Interviewer: The target is signal peptidase I from the Parcubacteria group, possibly just one domain of it: MFFPIARFVVDGKSMQPTFQEGEHLLINKLLYKIKKPQKGDIIVLRDPRDKQRLLLKRVFEIQKDKLEVISDNIDGNDSRTFGPVNIESVVGKVFFRY

The starting binder is a nanobody: EVQLVESGGGLVQPGGSLRLSCAASDYTGSSPHVGWYRQAPGKGREFVAAIFGETDRKYADSVKGRFTISRDNSKNTVYLQMNSLRAEDTAVYYCAAVIRLPRPGYYWGQGTQVTVSS

Computed backbone of the complex, before any changes:
Amino acid sequence: MFFPIARFVVDGKSMQPTFQEGEHLLINKLLYKIKKPQKGDIIVLRDPRDKQRLLLKRVFEIQKDKLEVISDNIDGNDSRTFGPVNIESVVGKVFFRY
Amino acid sequence: EVQLVESGGGLVQPGGSLRLSCAASDYTGSSPHVGWYRQAPGKGREFVAAIFGETDRKYADSVKGRFTISRDNSKNTVYLQMNSLRAEDTAVYYCAAVIRLPRPGYYWGQGTQVTVSS
Repeated sequence: MFFPIARFVVDGKSMQPTFQEGEHLLINKLLYKIKKPQKGDIIVLRDPRDKQRLLLKRVFEIQKDKLEVISDNIDGNDSRTFGPVNIESVVGKVFFRY
Repeated sequence: EVQLVESGGGLVQPGGSLRLSCAASDYTGSSPHVGWYRQAPGKGREFVAAIFGETDRKYADSVKGRFTISRDNSKNTVYLQMNSLRAEDTAVYYCAAVIRLPRPGYYWGQGTQVTVSS
């Protein structure tokens, strides 16, 4: 059964100072089935290097069927390291912190 | 080739104000990620303020209420208004921005010195 909302616990420092480790987020899994990601969206995606891992990143640029994603933390790993990601790897958009 | 140039640093008394500027030399678009970092002698570089995703402004706790980051897209310039300066704000201030050329990367300026001293 498809659930339109998921929970995500921030793991690591890659989105500091925007999110701190251990914060709880809600993810809209349905939105990107209806519309394309936009610059500035904060998203959860599958790690292109390890599909078992989830990453929390911000959309920096949109290129056809790929996204460039950037950590808010300058020291984070993101598309500077692993390049653009397929839109299909996106789990959803962050819409709430609780 | 993109160069970031900081300006506006200097010597100021405690309680005073300075406005730092960061301009890109040959970049005509706006960066969605741009910010200010500082480094005091003998310390690591620390986050000060940034604009993420074009509109999301974040500040270090130590500067909230005193510093304001802003952007003028017509000039490709980002500003840091620094009010109520303290001795602890003394540092070299660096601008950094994410610019896509041809892949995303952080570009840094050379820094501008801010000294807060009686």

How does it sit?

Designer: All structures and binding effects here are computed, not measured. Numbering runs sequentially along each chain, without an antibody scheme. The binder's CDR1 and CDR3 cover a target strand surface around Phe60 and Ile70, with CDR3 reaching target Glu68, Ile74 and Arg80. CDR2 meets target Pro17, Thr18, Arg58 and Asp72, while the framework leans on target Pro17 and Ile74. Each round alters the best design so far, the parent sequence.

Interviewer: Binder Lys58, in CDR2, rests on target Thr18, near the like charge of target Arg97. What would you expect K58Y to do to binding?

Designer: It is predicted to weaken it greatly. No reliable pose emerges. Removing the like charge might seem helpful, but a rigid ring may not fit where flexible lysine does.

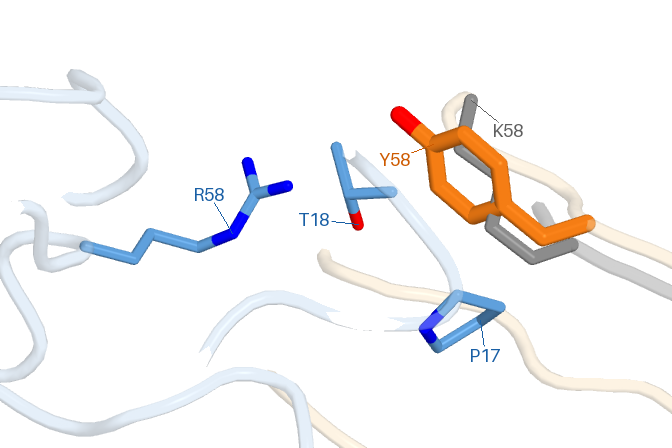
K58Y near target Pro17, Thr18 and Arg58, with the old side chain gray, the new one orange and target residues blue. Each close-up shows one of several predicted models, with close polar atoms joined by dashes; some don't hold up in repeat predictions, and the text doesn't count them.

Interviewer: Binder Phe52, also in CDR2, lies against target Pro17, Arg58 and Asp72. Consider F52E. Does it raise, lower or preserve predicted binding?

Designer: It lowers predicted binding sharply, leaving the placement uncertain. Glutamate presumably sacrifices the ring's packing and brings negative charge near target Asp72.

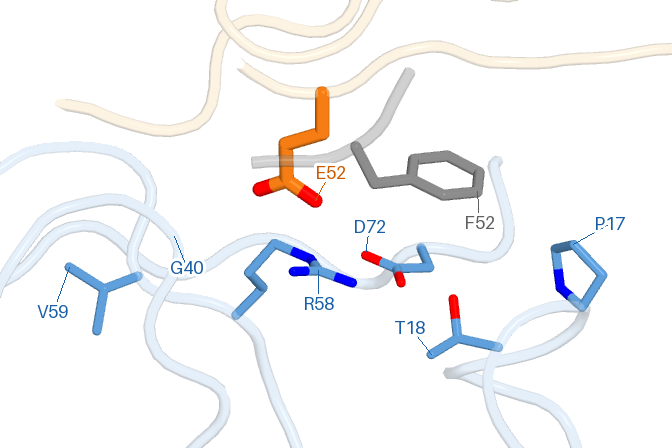
F52E overlaid on the parent's pose, near target Pro17, Arg58 and Asp72.

Interviewer: Binder Gly105, in CDR3, grazes target Arg80. Does G105S reduce computed binding?

Designer: No, predicted binding increases, and the swap joins the parent sequence. Serine still only grazes target Arg80. Elsewhere, binder His33, Tyr37 and Asp56 gain packing on target Phe60, Ile74 and Arg58 respectively, while binder Arg100 leaves target Phe60. Serine may act indirectly by restraining the loop.

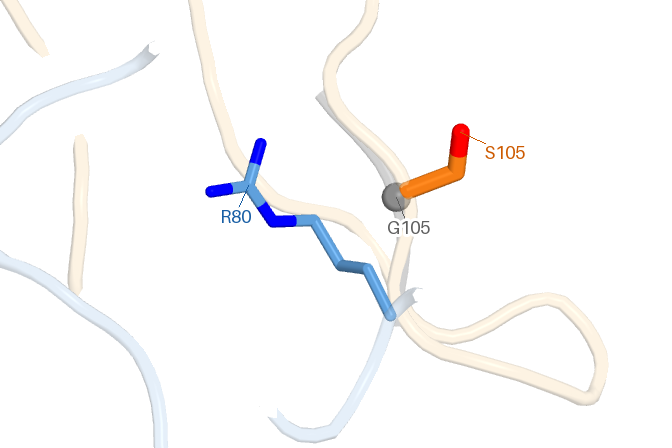
G105S beside target Arg80.

Interviewer: Back to binder Lys58, on target Thr18. Is the K58H variant predicted to bind more weakly than the parent sequence, or more strongly?

Designer: Much more weakly, by prediction. Histidine touches target Pro17 and hydrogen-bonds to target Thr18, but binder His33 loses target Phe60 and binder Asp56 loses packing on target Arg58. A ring here may unsettle neighboring contacts.

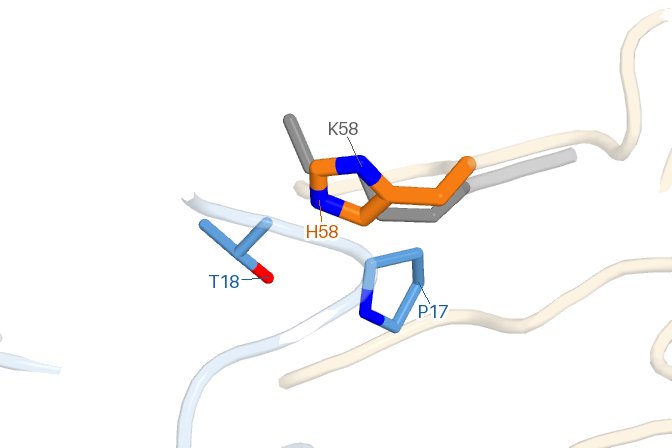
K58H beside target Pro17 and Thr18.

Interviewer: In CDR3, binder Val98 contacts target Phe60 and Ile70, while binder Ile99 has no steady partner. Is my colleague right that K58H/V98A/I99M has poorer predicted binding than the parent sequence?

Designer: Yes, the prediction agrees. Binder His58 meets target Pro17 and Thr18, the alanine keeps only target Phe60, and the methionine brushes it. The drop is milder than with K58H alone, so the CDR3 pair may compensate somewhat.

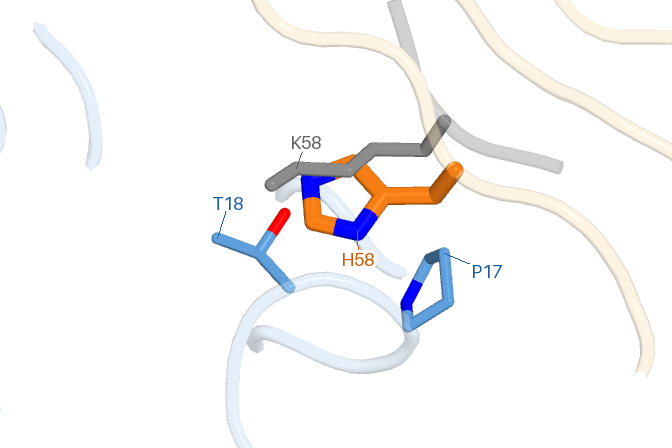
K58H, from the combined variant, beside target Pro17 and Thr18.

Interviewer: Binder His33, in CDR1, contacts target Arg58, Phe60 and Ile70. In CDR3, Arg103 hydrogen-bonds to the backbone of target Ser79, and Pro104 contacts target Glu68, Ile70 and Arg80. What do you expect from H33L/R103G/P104L?

Designer: Far weaker predicted binding. Binder Leu33 keeps only target Ile70, the glycine loses the hydrogen bond, and binder Leu104 meets target Phe60, Ser79 and Arg80. Losing polar groups may hurt, though no single swap can be blamed.

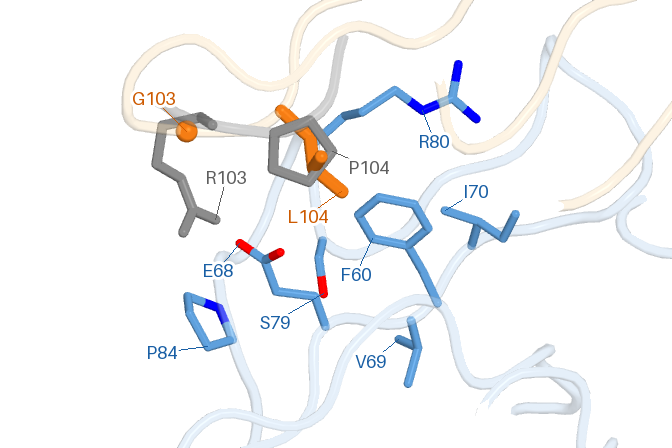
P104L and R103G near target Phe60, Ile70, Ser79 and Arg80.

Interviewer: Binder Gly53, in CDR2, skims target Gly40 and Arg58. Does G53E raise, lower or preserve modelled binding?

Designer: It lowers it, in the model. Glutamate reaches target Lys39 and Gly40, but binder Asp56 loses packing on target Arg58. A side chain may crowd this turn despite the favorable charges nearby.

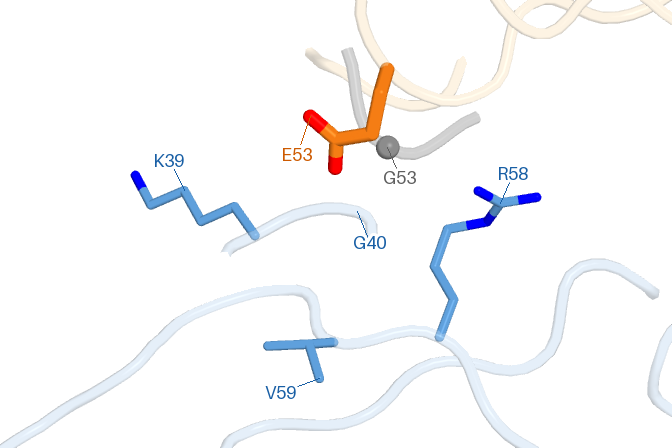
G53E near target Lys39, Gly40 and Arg58.

Interviewer: Binder Asp56, in CDR2, forms a salt bridge with target Arg58. Binder Val98 and Pro104 share target Ile70, with the valine also on target Phe60 and the proline on target Glu68 and Arg80. Is D56I/V98L/P104V expected to reduce binding?

Designer: Yes, a large reduction is predicted. Both new CDR3 residues cover target Phe60 and Ile70, but the isoleucine hardly reaches target Arg58. The lost salt bridge is a plausible cause, though not isolated.

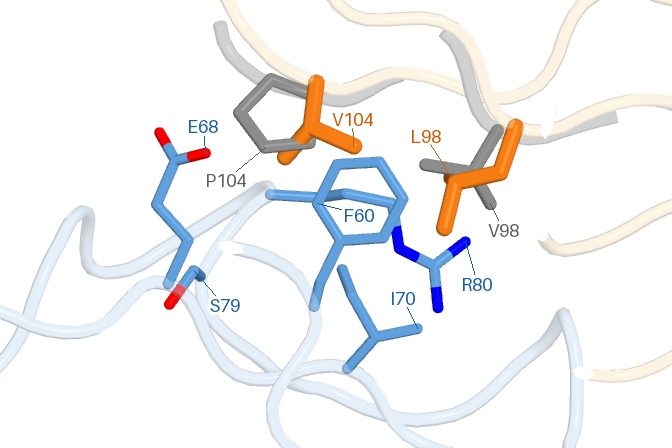
P104V and V98L near target Phe60, Ile70 and Arg80.

Interviewer: Binder Phe52 still sits on target Pro17, Arg58 and Asp72. Would predicted binding be weaker or stronger with F52N?

Designer: Far weaker in the model, with no convincing pose. Neutral asparagine fares poorly just as glutamate does, suggesting the missing ring matters beyond charge.

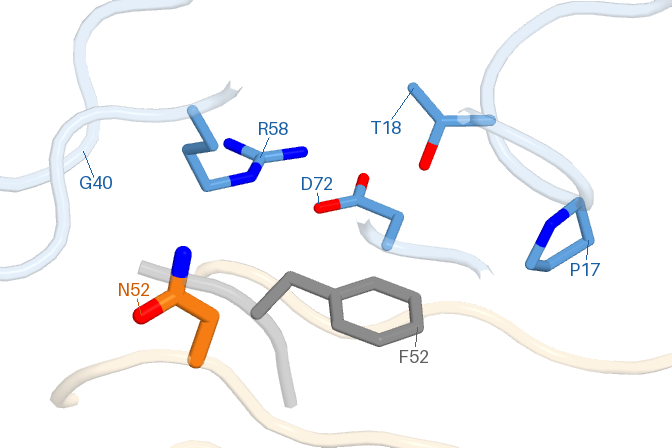
F52N overlaid on the parent's pose, near target Pro17, Arg58 and Asp72.

Interviewer: Binder His33 touches target Arg58, Phe60 and Ile70. My colleague thinks H33S has poorer predicted binding. Is that true?

Designer: Yes, much poorer by prediction, and the complex becomes uncertain. Serine may be too short to reach useful partners.

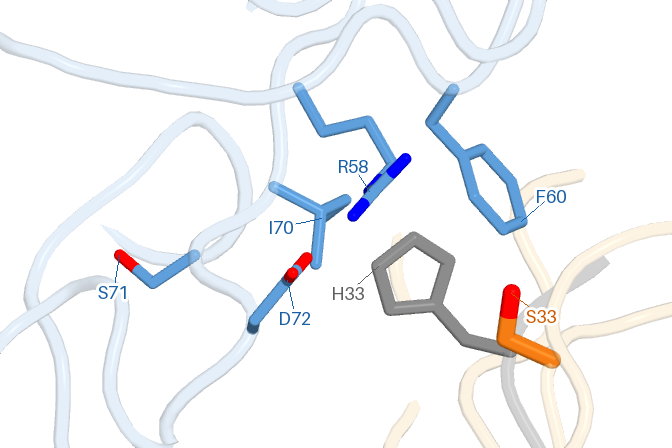
H33S overlaid on the parent's pose, near target Arg58, Phe60, Ile70 and Asp72.

Interviewer: Binder Tyr106, in CDR3, rests on target Ile74 and Arg80. What would you expect Y106H to do?

Designer: Probably nothing to predicted binding, so tyrosine stays. Histidine keeps both contacts and adds a hydrogen bond to target Arg80. A smaller ring apparently suffices.

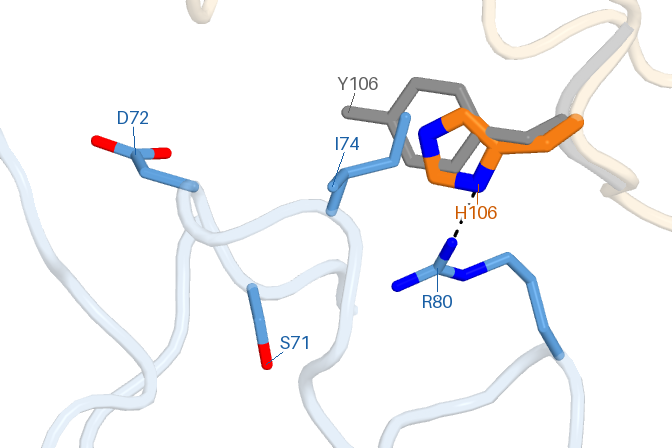
Y106H near target Ile74 and Arg80.

Interviewer: Consider Y106W, at that same contact with target Ile74 and Arg80. Does it raise, lower or preserve computed binding?

Designer: It is predicted to lower it. Tryptophan keeps both partners, but binder Tyr37 loses target Ile74. The larger ring may crowd its framework neighbor.

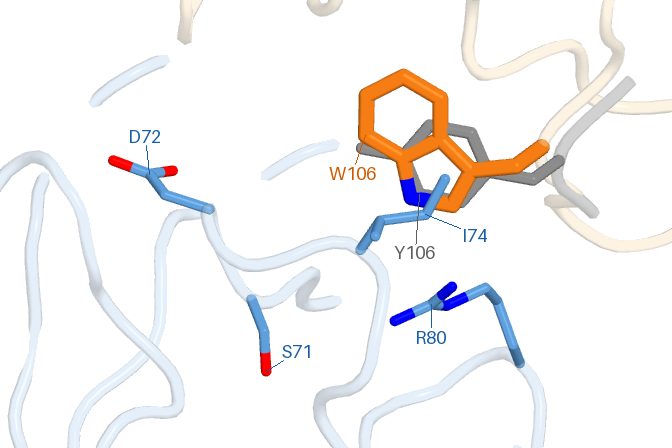
Y106W near target Ile74 and Arg80.

Interviewer: Binder Gly53 skims target Gly40 and Arg58, binder Ser105 grazes target Arg80, and binder Tyr106 contacts target Ile74 and Arg80. Does G53K/S105P/Y106F reduce predicted binding?

Designer: Yes, severely in the model, which finds no dependable pose. Lysine could repel target Arg58, or proline could distort CDR3, but the effects cannot be separated.

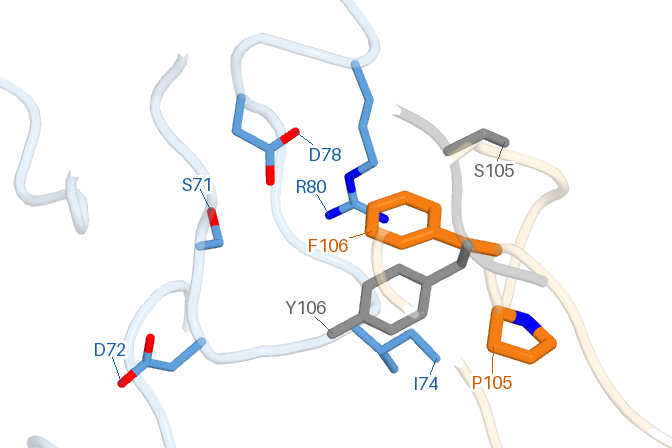
Y106F and S105P overlaid on the parent's pose, near target Ile74 and Arg80.

Interviewer: F52R replaces the binder's ring on target Pro17, Arg58 and Asp72. Is that variant expected to bind more weakly or more strongly?

Designer: Much more weakly, the prediction says, with the placement unresolved. Acidic, neutral polar and basic replacements all fare badly, so this spot seems to need a hydrophobic face.

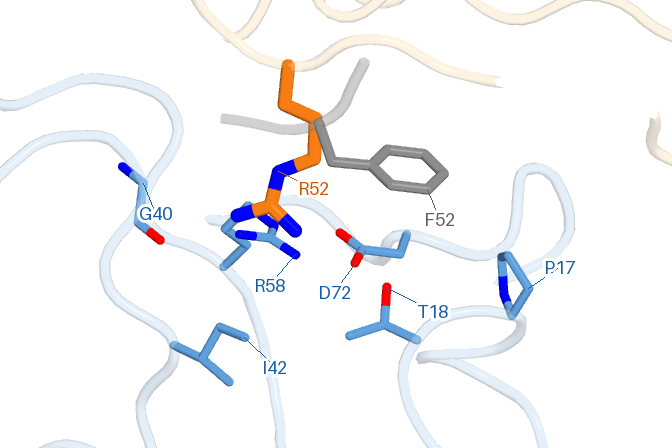
F52R overlaid on the parent's pose, near target Pro17, Arg58 and Asp72.

Interviewer: Binder Asp56 pairs with target Arg58. Is my colleague right that modelled binding is poorer with D56K?

Designer: Yes, predicted binding falls steeply, and no trustworthy pose remains. Reversing the charge probably turns attraction into repulsion.

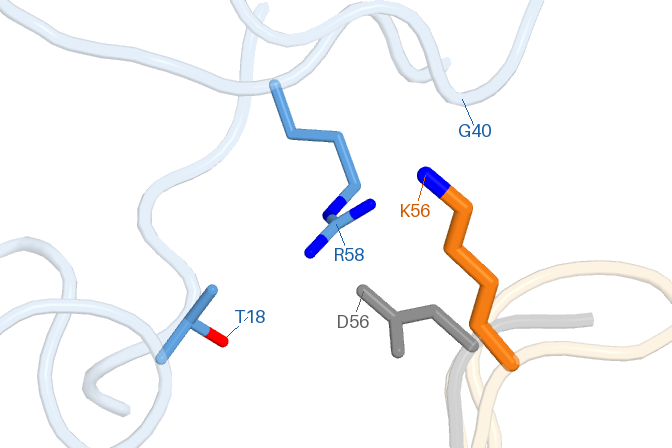
D56K overlaid on the parent's pose, near target Arg58.

Interviewer: Binder Pro32, in CDR1, touches target Phe60. Binder Val98 covers target Phe60 and Ile70, and binder Pro104 meets target Glu68, Ile70 and Arg80. What do you expect from P32Q/V98A/P104L?

Designer: Stronger predicted binding, and all three enter the parent sequence. Glutamine keeps target Phe60 and hydrogen-bonds to its backbone. Alanine pulls back from target Phe60 and Ile70, while leucine covers both, along with target Arg80. The small residue may make room for the larger one, but credit belongs to the combination.

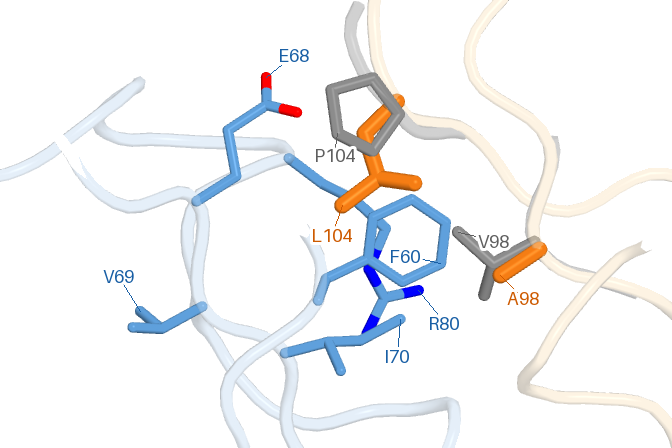
P104L and V98A near target Phe60, Ile70 and Arg80.

Interviewer: Binder Arg100, in CDR3, forms a salt bridge with target Glu68. Is R100K expected to raise, lower or preserve binding?

Designer: It preserves predicted binding, and arginine stays. Lysine lies against target Glu61 and Glu68 without that salt bridge. Positive charge near these acids may be enough.

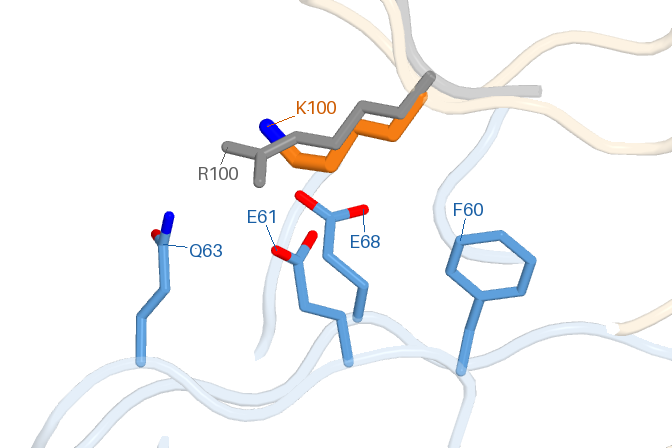
R100K near target Glu61 and Glu68.

Interviewer: Binder His33 now contacts target Arg58 and Ile70 and hydrogen-bonds to target Asp72. Does H33N reduce predicted binding?

Designer: No, the model shows an increase, and the swap is kept. Asparagine gives up the packing but retains the hydrogen bond. Binder Gln32 gains one to the backbone of target Val59, and binder Ala98 settles onto target Ile70. Asparagine may offer polar reach that serine lacks, with less bulk than histidine.

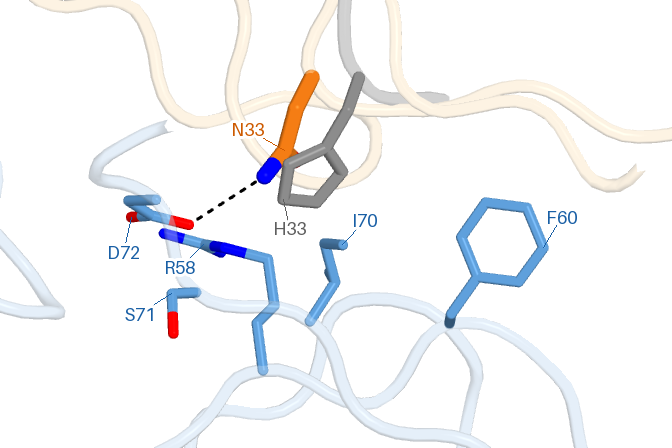
H33N near target Arg58, Ile70 and Asp72.

Interviewer: Binder Asn33 bonds to target Asp72, binder Phe52 rests on target Pro17 and Asp72, and binder Asp56 pairs with target Arg58. Would computed binding be weaker or stronger with N33Y/F52V/D56W?

Designer: Far weaker by prediction, without a credible pose. The swaps probably disrupt a hydrogen bond, ring packing and a salt bridge together.

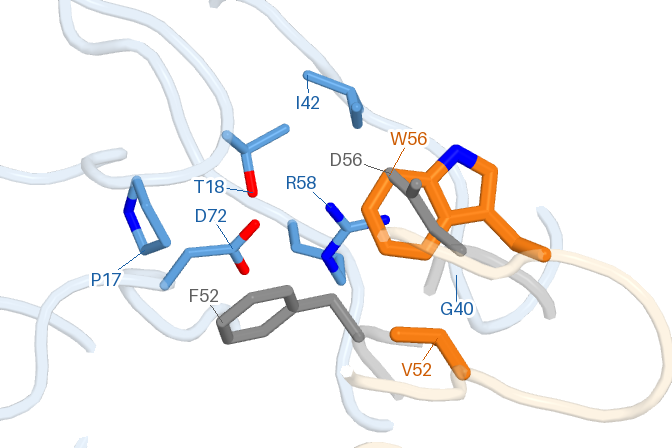
D56W and F52V overlaid on the parent's pose, near target Pro17, Arg58 and Asp72.

Interviewer: Which design comes out best?

Designer: The one carrying P32Q/H33N/V98A/P104L/G105S, with a confidently modelled interface and far better predicted binding than the start: EVQLVESGGGLVQPGGSLRLSCAASDYTGSSQNVGWYRQAPGKGREFVAAIFGETDRKYADSVKGRFTISRDNSKNTVYLQMNSLRAEDTAVYYCAAAIRLPRLSYYWGQGTQVTVSS

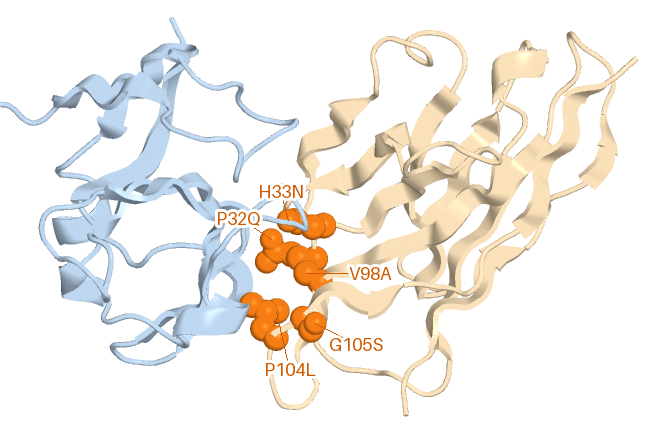
The final complex, target pale blue and binder pale orange, with side chains that differ from the start as orange spheres.

Interviewer: What does this target want from a binder?

Designer: In CDR2, the predictions favor Phe52 against target Pro17, acidic Asp56 opposite target Arg58, flexible Lys58 on target Thr18, and glycine at 53. In CDR1, they favor amides: Gln32 bonding to the target backbone at Val59 and Phe60, and Asn33 to target Asp72.

In CDR3, they favor small Ala98 with hydrophobic Leu104 over target Phe60 and Ile70, a pair that arrived together with binder Gln32. They also favor a positive residue at 100 near target Glu61 and Glu68, serine at 105, and a modest ring at 106 on target Ile74 and Arg80. Framework aromatics complete the contact with target Pro17 and Ile74.

On the binder, they argue against polar replacements at 52, charge reversal at 56, rings at 58, serine at 33 and tryptophan at 106. An added contact helps little if the surrounding ones suffer.